Mutations in a nanobody designed against a Hymenobacter STAS/SEC14 protein

The target was a STAS/SEC14 domain-containing protein from Hymenobacter.

Target sequence: MASSSRLDIQYRPDLDVLTVRWLDALHPSLFQDDYHTILAQARTHNTTRWLIDVRRRPHPTPEMAAWAANVWLPQVVAALVPRRARLAYLISPSREEALRASPSLQNSVKAASNPNRGYDVAIFNNEGEANTWLLAE

Starting nanobody, numbered sequentially along the chain: EVQLLESGGGLVQPGGSLRLSCAASGRTIRFDDMAWFRQAPGKERELVSEIYRDGDTSYADSVKGRFTISRDNSKNTLYLQMNSLKPEDTAVYYCNAFNFGRRRIRSYWGQGTLVTVSS

In silico complex, binder last:
Amino acid sequence: MASSSRLDIQYRPDLDVLTVRWLDALHPSLFQDDYHTILAQARTHNTTRWLIDVRRRPHPTPEMAAWAANVWLPQVVAALVPRRARLAYLISPSREEALRASPSLQNSVKAASNPNRGYDVAIFNNEGEANTWLLAE
Amino acid sequence: EVQLLESGGGLVQPGGSLRLSCAASGRTIRFDDMAWFRQAPGKERELVSEIYRDGDTSYADSVKGRFTISRDNSKNTLYLQMNSLKPEDTAVYYCNAFNFGRRRIRSYWGQGTLVTVSS
């Protein structure tokens, strides 16, 4: 387990699920460090089911989102080959409202849902629904 | 089960026209934002045009004035009229349906239809 006052990472071996929760919205400058920590945990556990709770995380800049999509996610794919990661994002009401107001953010969600990228992404506003999806065969 | 099925692609000469269709089943598209994307060989998938649930449309700069997106809710079908086609329009064209659901954001893709523009 790797946790801090800002980022809580727990592995559930009974479910083979990595749970990542941002607890504090105050440190956007540590964005890449957070993602490197998550990747290290994914490598340690070789786990493909990820709950990513971003309800308290600040909305990323376009540059941060591009880095995660073009640098970090390919590293996740490479670390888990031949297995395929399933990423359930859990978002807040305010983050859902931001998505509704931004066509460019909506297009990023559409691109992330493309099945040809080597991973599966789904976005939820309900944790029970996210867990059901992660554990589905 | 939601399915989007693109059709109408083919081989066409520069300056020609094609009309793409995307027939949806398993959900009504009336309340969805619908879009066409394309992916040329060796390139990333890019947005071509959108039609929002309120009827507003948008276009990539490279296709403005040549392409027209439309939707027929009674036929549950999205269209893309492509005029004045150029070799750089060669790509697989994909239909996307997007909606904010009660508990989950919904995004669905079709399998694509190939458009080849060459002499």

All structures and binding effects described here were predicted by computation, and none was measured.

1. The first mutant combined p.Tyr52Lys in CDR2 with p.Arg104Gly in CDR3. Tyr52 had no stable target contact, while Arg104 rested against target Phe124. Predicted binding was much stronger, and this became the working design. Lys52 made no stable contact either, and Gly104 only grazed the target. However, binder Ile105 now met target Leu99, and binder Arg106 reached target Phe124 and hydrogen-bonded to the Ile123 backbone. Glycine may have let the loop settle along this target strand.

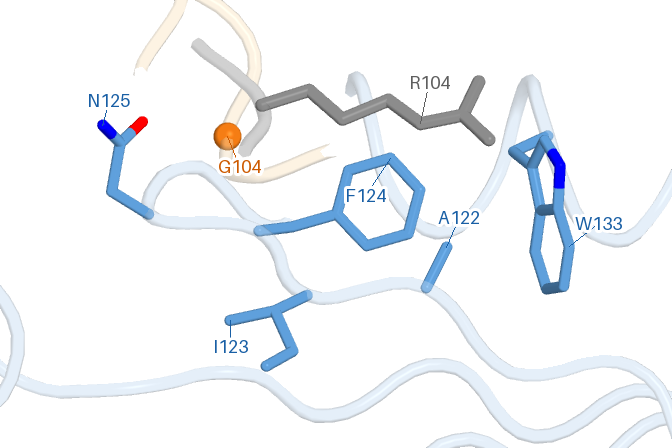
Mutation p.Arg104Gly, with the old side chain gray, the new one orange, and target residues including Ile123, Phe124 and Asn125 blue. The close-ups each come from a single predicted structure, whose polar contacts are dashed; a bond that most other predictions lack is treated as absent in the text.

2. Mutations p.Gly104Met and p.Arg106Phe replaced that glycine and the arginine that contacted target Ile123 and Phe124. The calculation disfavored the pair. Met104 lay against target Phe124, but Phe106 had no lasting contact, so the added hydrophobic surface apparently did not compensate for the lost hydrogen bond.

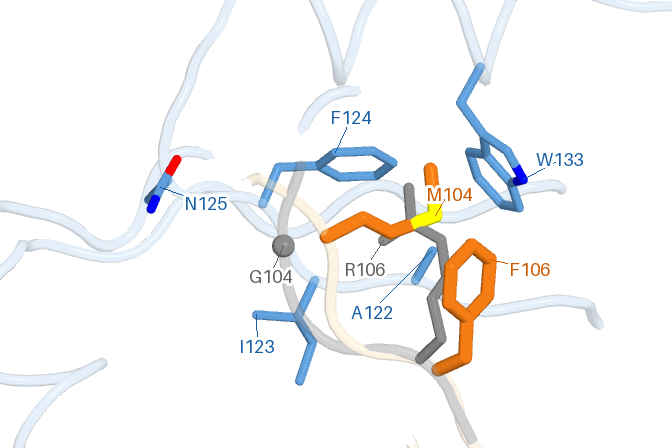
Mutations p.Gly104Met and p.Arg106Phe beside target Ala122, Ile123 and Phe124.

3. In CDR3, p.Asn96Phe changed a residue lying against target Lys110, and p.Arg102Lys one that brushed target Asn125. This mutant was far inferior by the score. Phe96 still touched Lys110, which gained a salt bridge with binder Asp33 but lost its contact with Phe37 and its hydrogen bond with Trp109, both framework residues. The bulky ring probably disturbed the lysine's surroundings, outweighing a new backbone hydrogen bond between binder Lys102 and target Asn125.

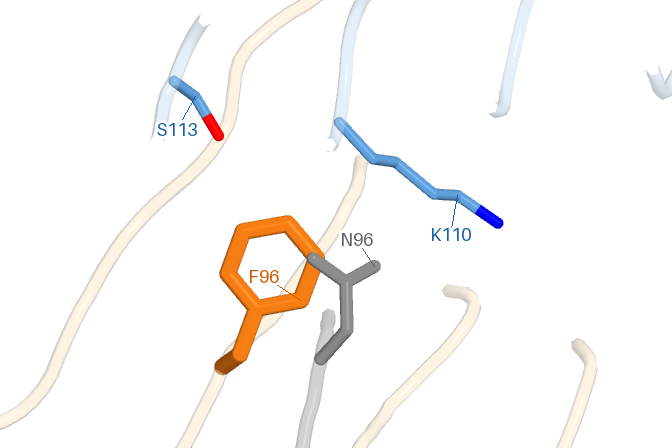
Mutation p.Asn96Phe near target Lys110 and Ser113.

4. The next mutant carried p.Phe100Gln and p.Arg102His. Binder Phe100 had covered target Leu99, Arg100 and Gln106, whereas Arg102 had only skimmed target Asn125. Predicted binding was weaker. Gln100 and His102 gained backbone hydrogen bonds with target Arg100 and Asn125, respectively, but the Leu99 contact disappeared. A polar amide may have suited this partly greasy patch less well.

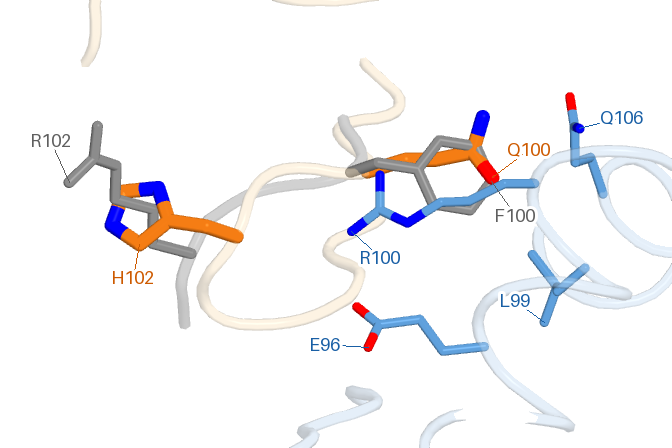
Mutations p.Phe100Gln and p.Arg102His with target Glu96, Leu99, Arg100 and Gln106.

5. Mutation p.Asn96Asp placed a charge where asparagine touched target Lys110, and p.Arg103Gly removed a salt bridge to target Glu129. The calculation favored this mutant, and it became the working design. Asp96 formed a salt bridge with Lys110, as binder Glu50 had from the start. The pose shifted, with binder Phe100 leaving target Leu99 and binder Arg106 moving from target Ile123 and Phe124 to Ala122. The new charge pair plausibly drove the gain, although a more flexible loop could have contributed.

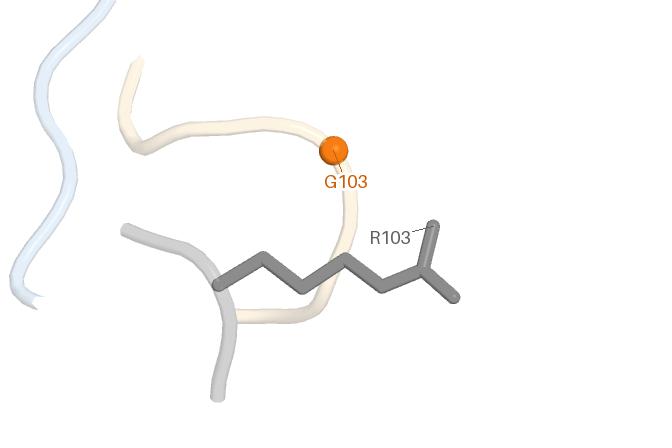
Mutation p.Arg103Gly, with the old binder laid onto the new pose and no target residue near enough to draw.

6. Mutation p.Phe98Leu shrank a CDR3 residue contacting target Gln106, Val109 and Lys110. Alongside it, p.Ser107Asp replaced a serine that touched target Lys110 and made a backbone hydrogen bond with target Ser113. Together they were expected to hurt greatly, and no reliable complex emerged. Aspartate, the sharper chemical change, may have been hard to accommodate so close to the target helix.

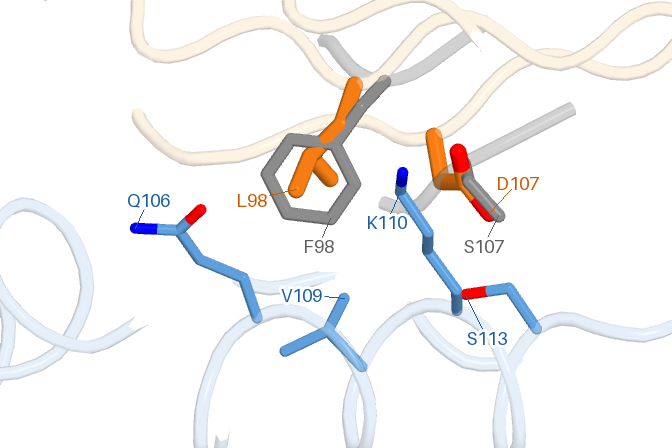
Mutations p.Phe98Leu and p.Ser107Asp near target Gln106, Val109, Lys110 and Ser113.

7. With p.Asp96Tyr and p.Gly104Asp, the binder exchanged an acid paired with target Lys110 and a glycine skirting target Ala122 to Phe124. Predicted binding was much weaker. Tyr96 scarcely reached Lys110, and Asp104 pressed against target Phe124. Losing the salt bridge while setting a charge beside an aromatic ring probably cost more than new contacts with target Gln106 and Asn116 returned.

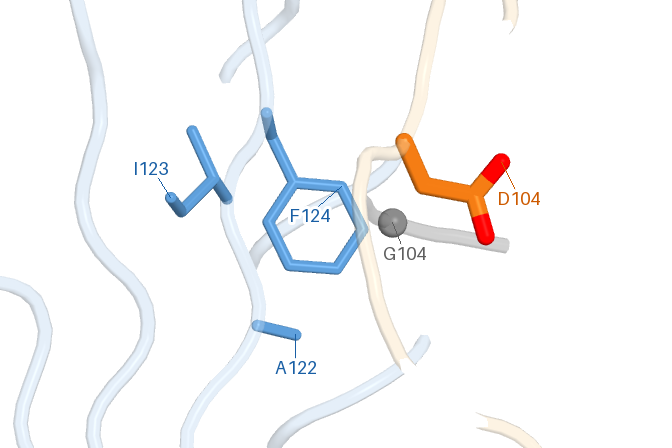
Mutation p.Gly104Asp beside target Ala122, Ile123 and Phe124.

8. Mutations p.Phe100Leu and p.Ser107Ala trimmed side chains that touched target Arg100 and Gln106, and target Lys110, respectively. The mutant was superior by the score and became the working design. Binder Leu100 and Ala107 retained backbone hydrogen bonds with target Arg100 and Ser113, and binder Arg102 gained a salt bridge with target Glu129. Neither the ring nor the hydroxyl therefore seemed necessary.

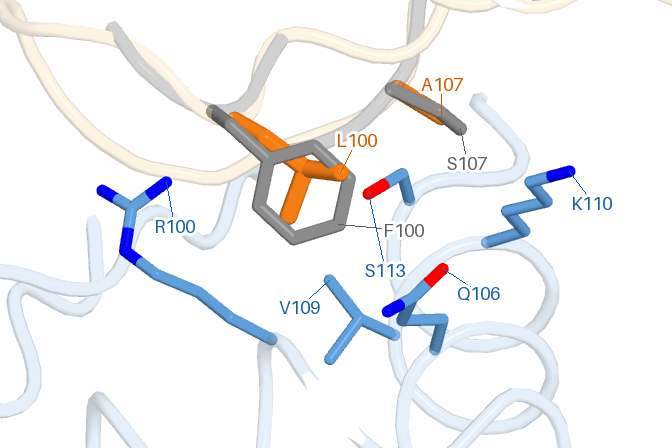
Mutations p.Phe100Leu and p.Ser107Ala with target Arg100, Gln106, Lys110 and Ser113.

9. This mutant combined p.Leu100His, p.Gly104Thr and p.Ile105Asp. Leu100 had hydrogen-bonded to target Arg100, and Gly104 had grazed the target strand. Ile105 had nestled against target Glu96 and Leu99 while pairing its backbone with target Ile123. The calculation strongly disfavored the combination and could not place it confidently. An aspartate beside a hydrophobic leucine and another acid was a likely cause, though not an isolated one.

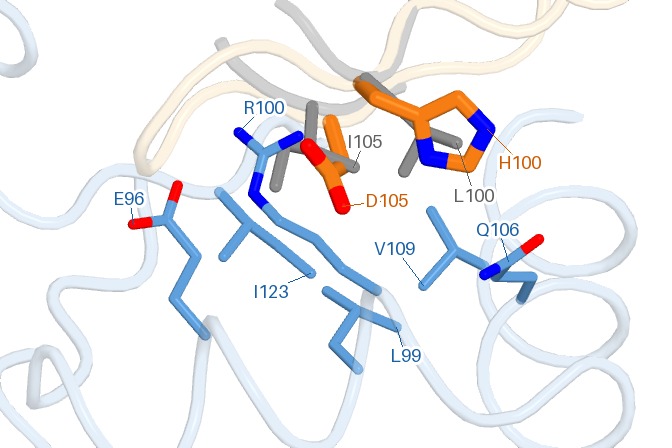
Mutations p.Ile105Asp and p.Leu100His, laid onto the earlier pose, near target Glu96, Leu99, Arg100 and Ile123.

10. Mutations p.Leu100Glu and p.Ile105Leu revisited the residues facing target Arg100 and target Glu96, Leu99 and Ile123. They were expected to hurt severely, and the binding mode was uncertain. Glutamate may have been unwelcome despite the nearby arginine, or isoleucine's strand-favoring branched shape may have been needed for backbone pairing.

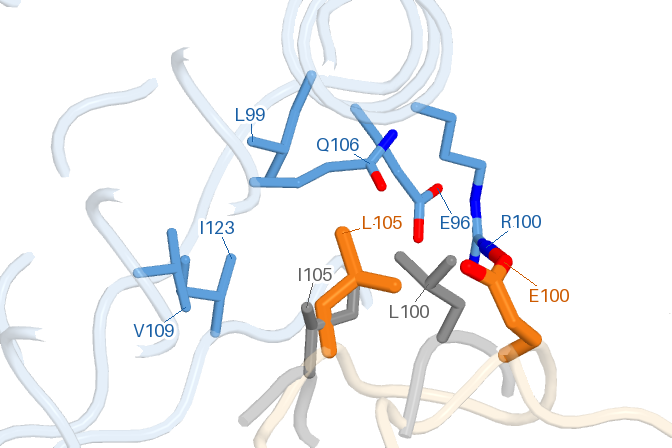
Mutations p.Ile105Leu and p.Leu100Glu near target Leu99, Arg100 and Ile123.

11. Mutation p.Asp96Asn neutralized a partner of target Lys110, while p.Leu100Met altered the residue hydrogen-bonded to target Arg100. Predicted binding was far weaker. Met100 added packing against target Arg100 and Gln106, but Asn96 hardly touched Lys110, and the binder's bonds with target Glu129 and Ser113 from Arg102 and Ala107 were lost. This again suggested that the charge at binder position 96 mattered.

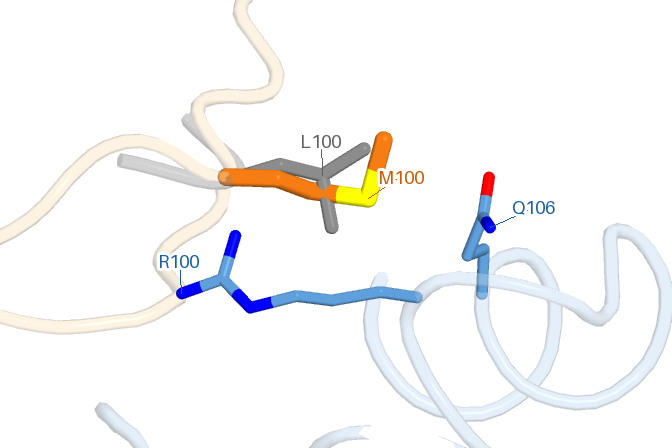
Mutation p.Leu100Met beside target Arg100 and Gln106.

12. Mutations p.Arg102Trp and p.Gly103Phe replaced an arginine paired with target Glu129 and a glycine lightly touching target Phe124, Glu129 and Trp133. By the score the mutant was markedly inferior, with no dependable pose. The adjacent rings removed a charge pair and may have crowded or stiffened the loop.

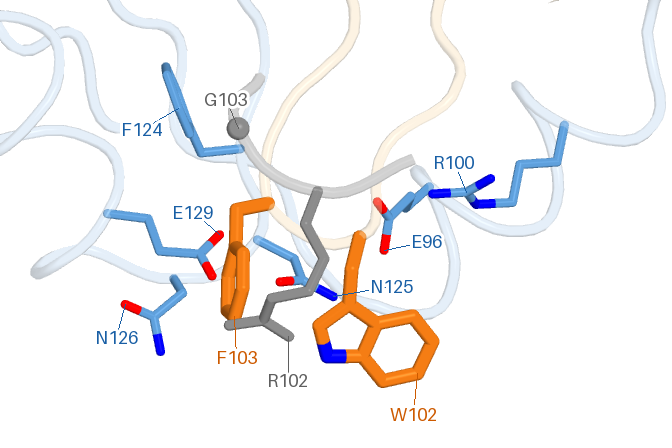
Mutations p.Gly103Phe and p.Arg102Trp, laid onto the earlier pose, near target Phe124, Asn125 and Glu129.

13. Mutations p.Asp96Glu, p.Phe98Leu and p.Ala107Ser all changed residues touching target Lys110, with Phe98 also meeting target Gln106 and Val109. The set was expected to help and became the working design. Binder Glu96 kept the salt bridge, Leu98 lost only the Val109 contact, and Ser107 retained the backbone bond with target Ser113, against which binder Trp109 now also packed. These small differences did not clearly explain the gain, but tolerance of Leu98 pointed to Asp107 as the likelier problem in mutant 6.

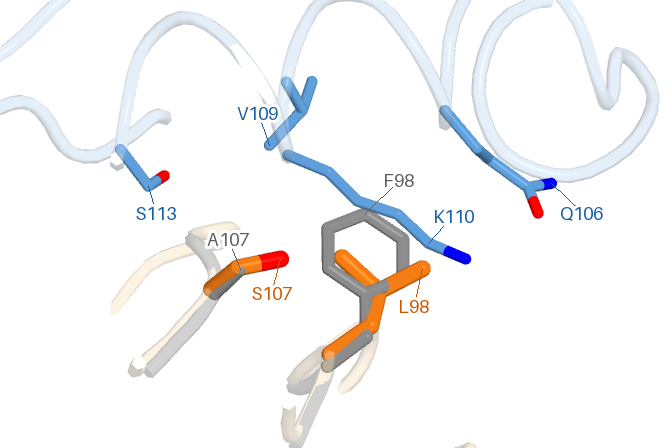
Mutations p.Phe98Leu and p.Ala107Ser with target Gln106, Val109, Lys110 and Ser113.

14. Mutations p.Glu96Trp, p.Leu100Asp and p.Ile105Trp replaced the acid paired with target Lys110, the leucine facing target Arg100 and Gln106, and the isoleucine against target Glu96, Leu99 and Ile123. The calculation heavily disfavored them and found no convincing arrangement. The lost salt bridge, the added charge or the bulk of tryptophan could each have been responsible.

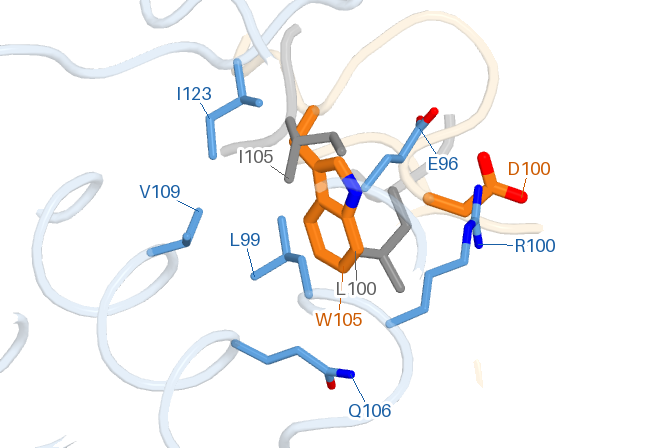
Mutations p.Ile105Trp and p.Leu100Asp near target Leu99, Arg100, Gln106 and Ile123.

15. Mutation p.Glu50Gln neutralized the CDR2 partner of target Lys110, and p.Ser107Arg enlarged the serine beside target Lys110 and Ser113. Predicted binding was much weaker, and the pose was unresolved. Removing an acid while adding a long cation probably made the site inhospitable to the lysine.

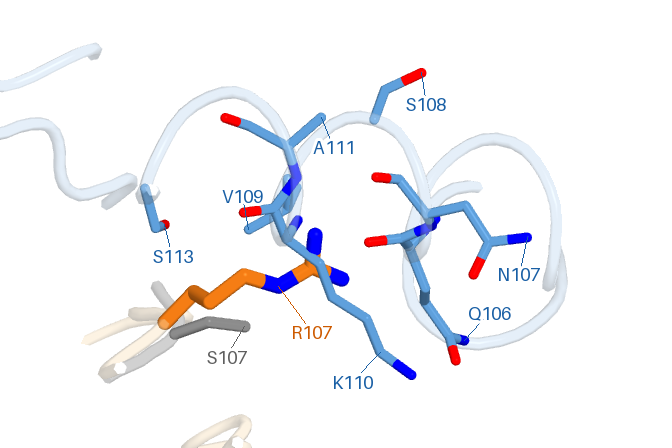
Mutation p.Ser107Arg, laid onto the earlier pose, near target Val109, Lys110 and Ser113.

Mutant 13 was the best design overall, far superior to the start by the score and with a confidently predicted interface. It carried p.Tyr52Lys, p.Asn96Glu, p.Phe98Leu, p.Phe100Leu, p.Arg103Gly and p.Arg104Gly.

Final sequence: EVQLLESGGGLVQPGGSLRLSCAASGRTIRFDDMAWFRQAPGKERELVSEIKRDGDTSYADSVKGRFTISRDNSKNTLYLQMNSLKPEDTAVYYCEALNLGRGGIRSYWGQGTLVTVSS

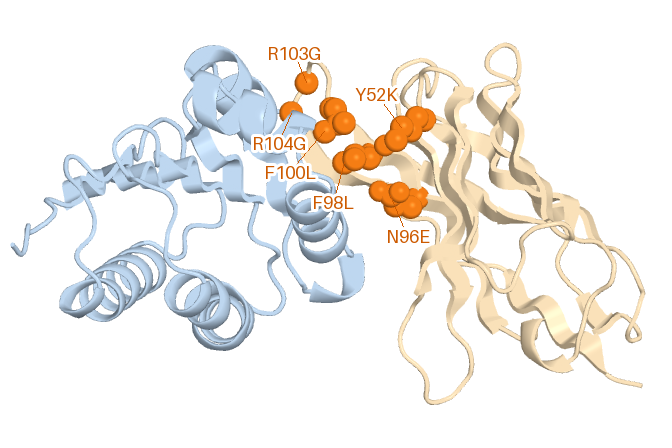
The final complex, with the target pale blue, the binder pale orange and side chains differing from the start as orange spheres.

The predictions favored a binder that enclosed target Lys110, with acids at binder positions 50 and 96 and packing from Phe37, Leu98 and Trp109. They also favored a small, neutral serine or alanine at binder position 107, leucine at 100 beside target Arg100 and Gln106, and glycines at 103 and 104. Binder Ile105 provided a second anchor, fitting against target Leu99 and pairing with the Ile123 backbone, with binder Arg106 alongside. Because mutations always came in groups, these individual preferences remained inferences. On the binder, the predictions argued against aromatic residues at 96, polar or acidic residues at 100, bulky rings at 102 and 103, charge at 107, and replacing Gly104 or Ile105.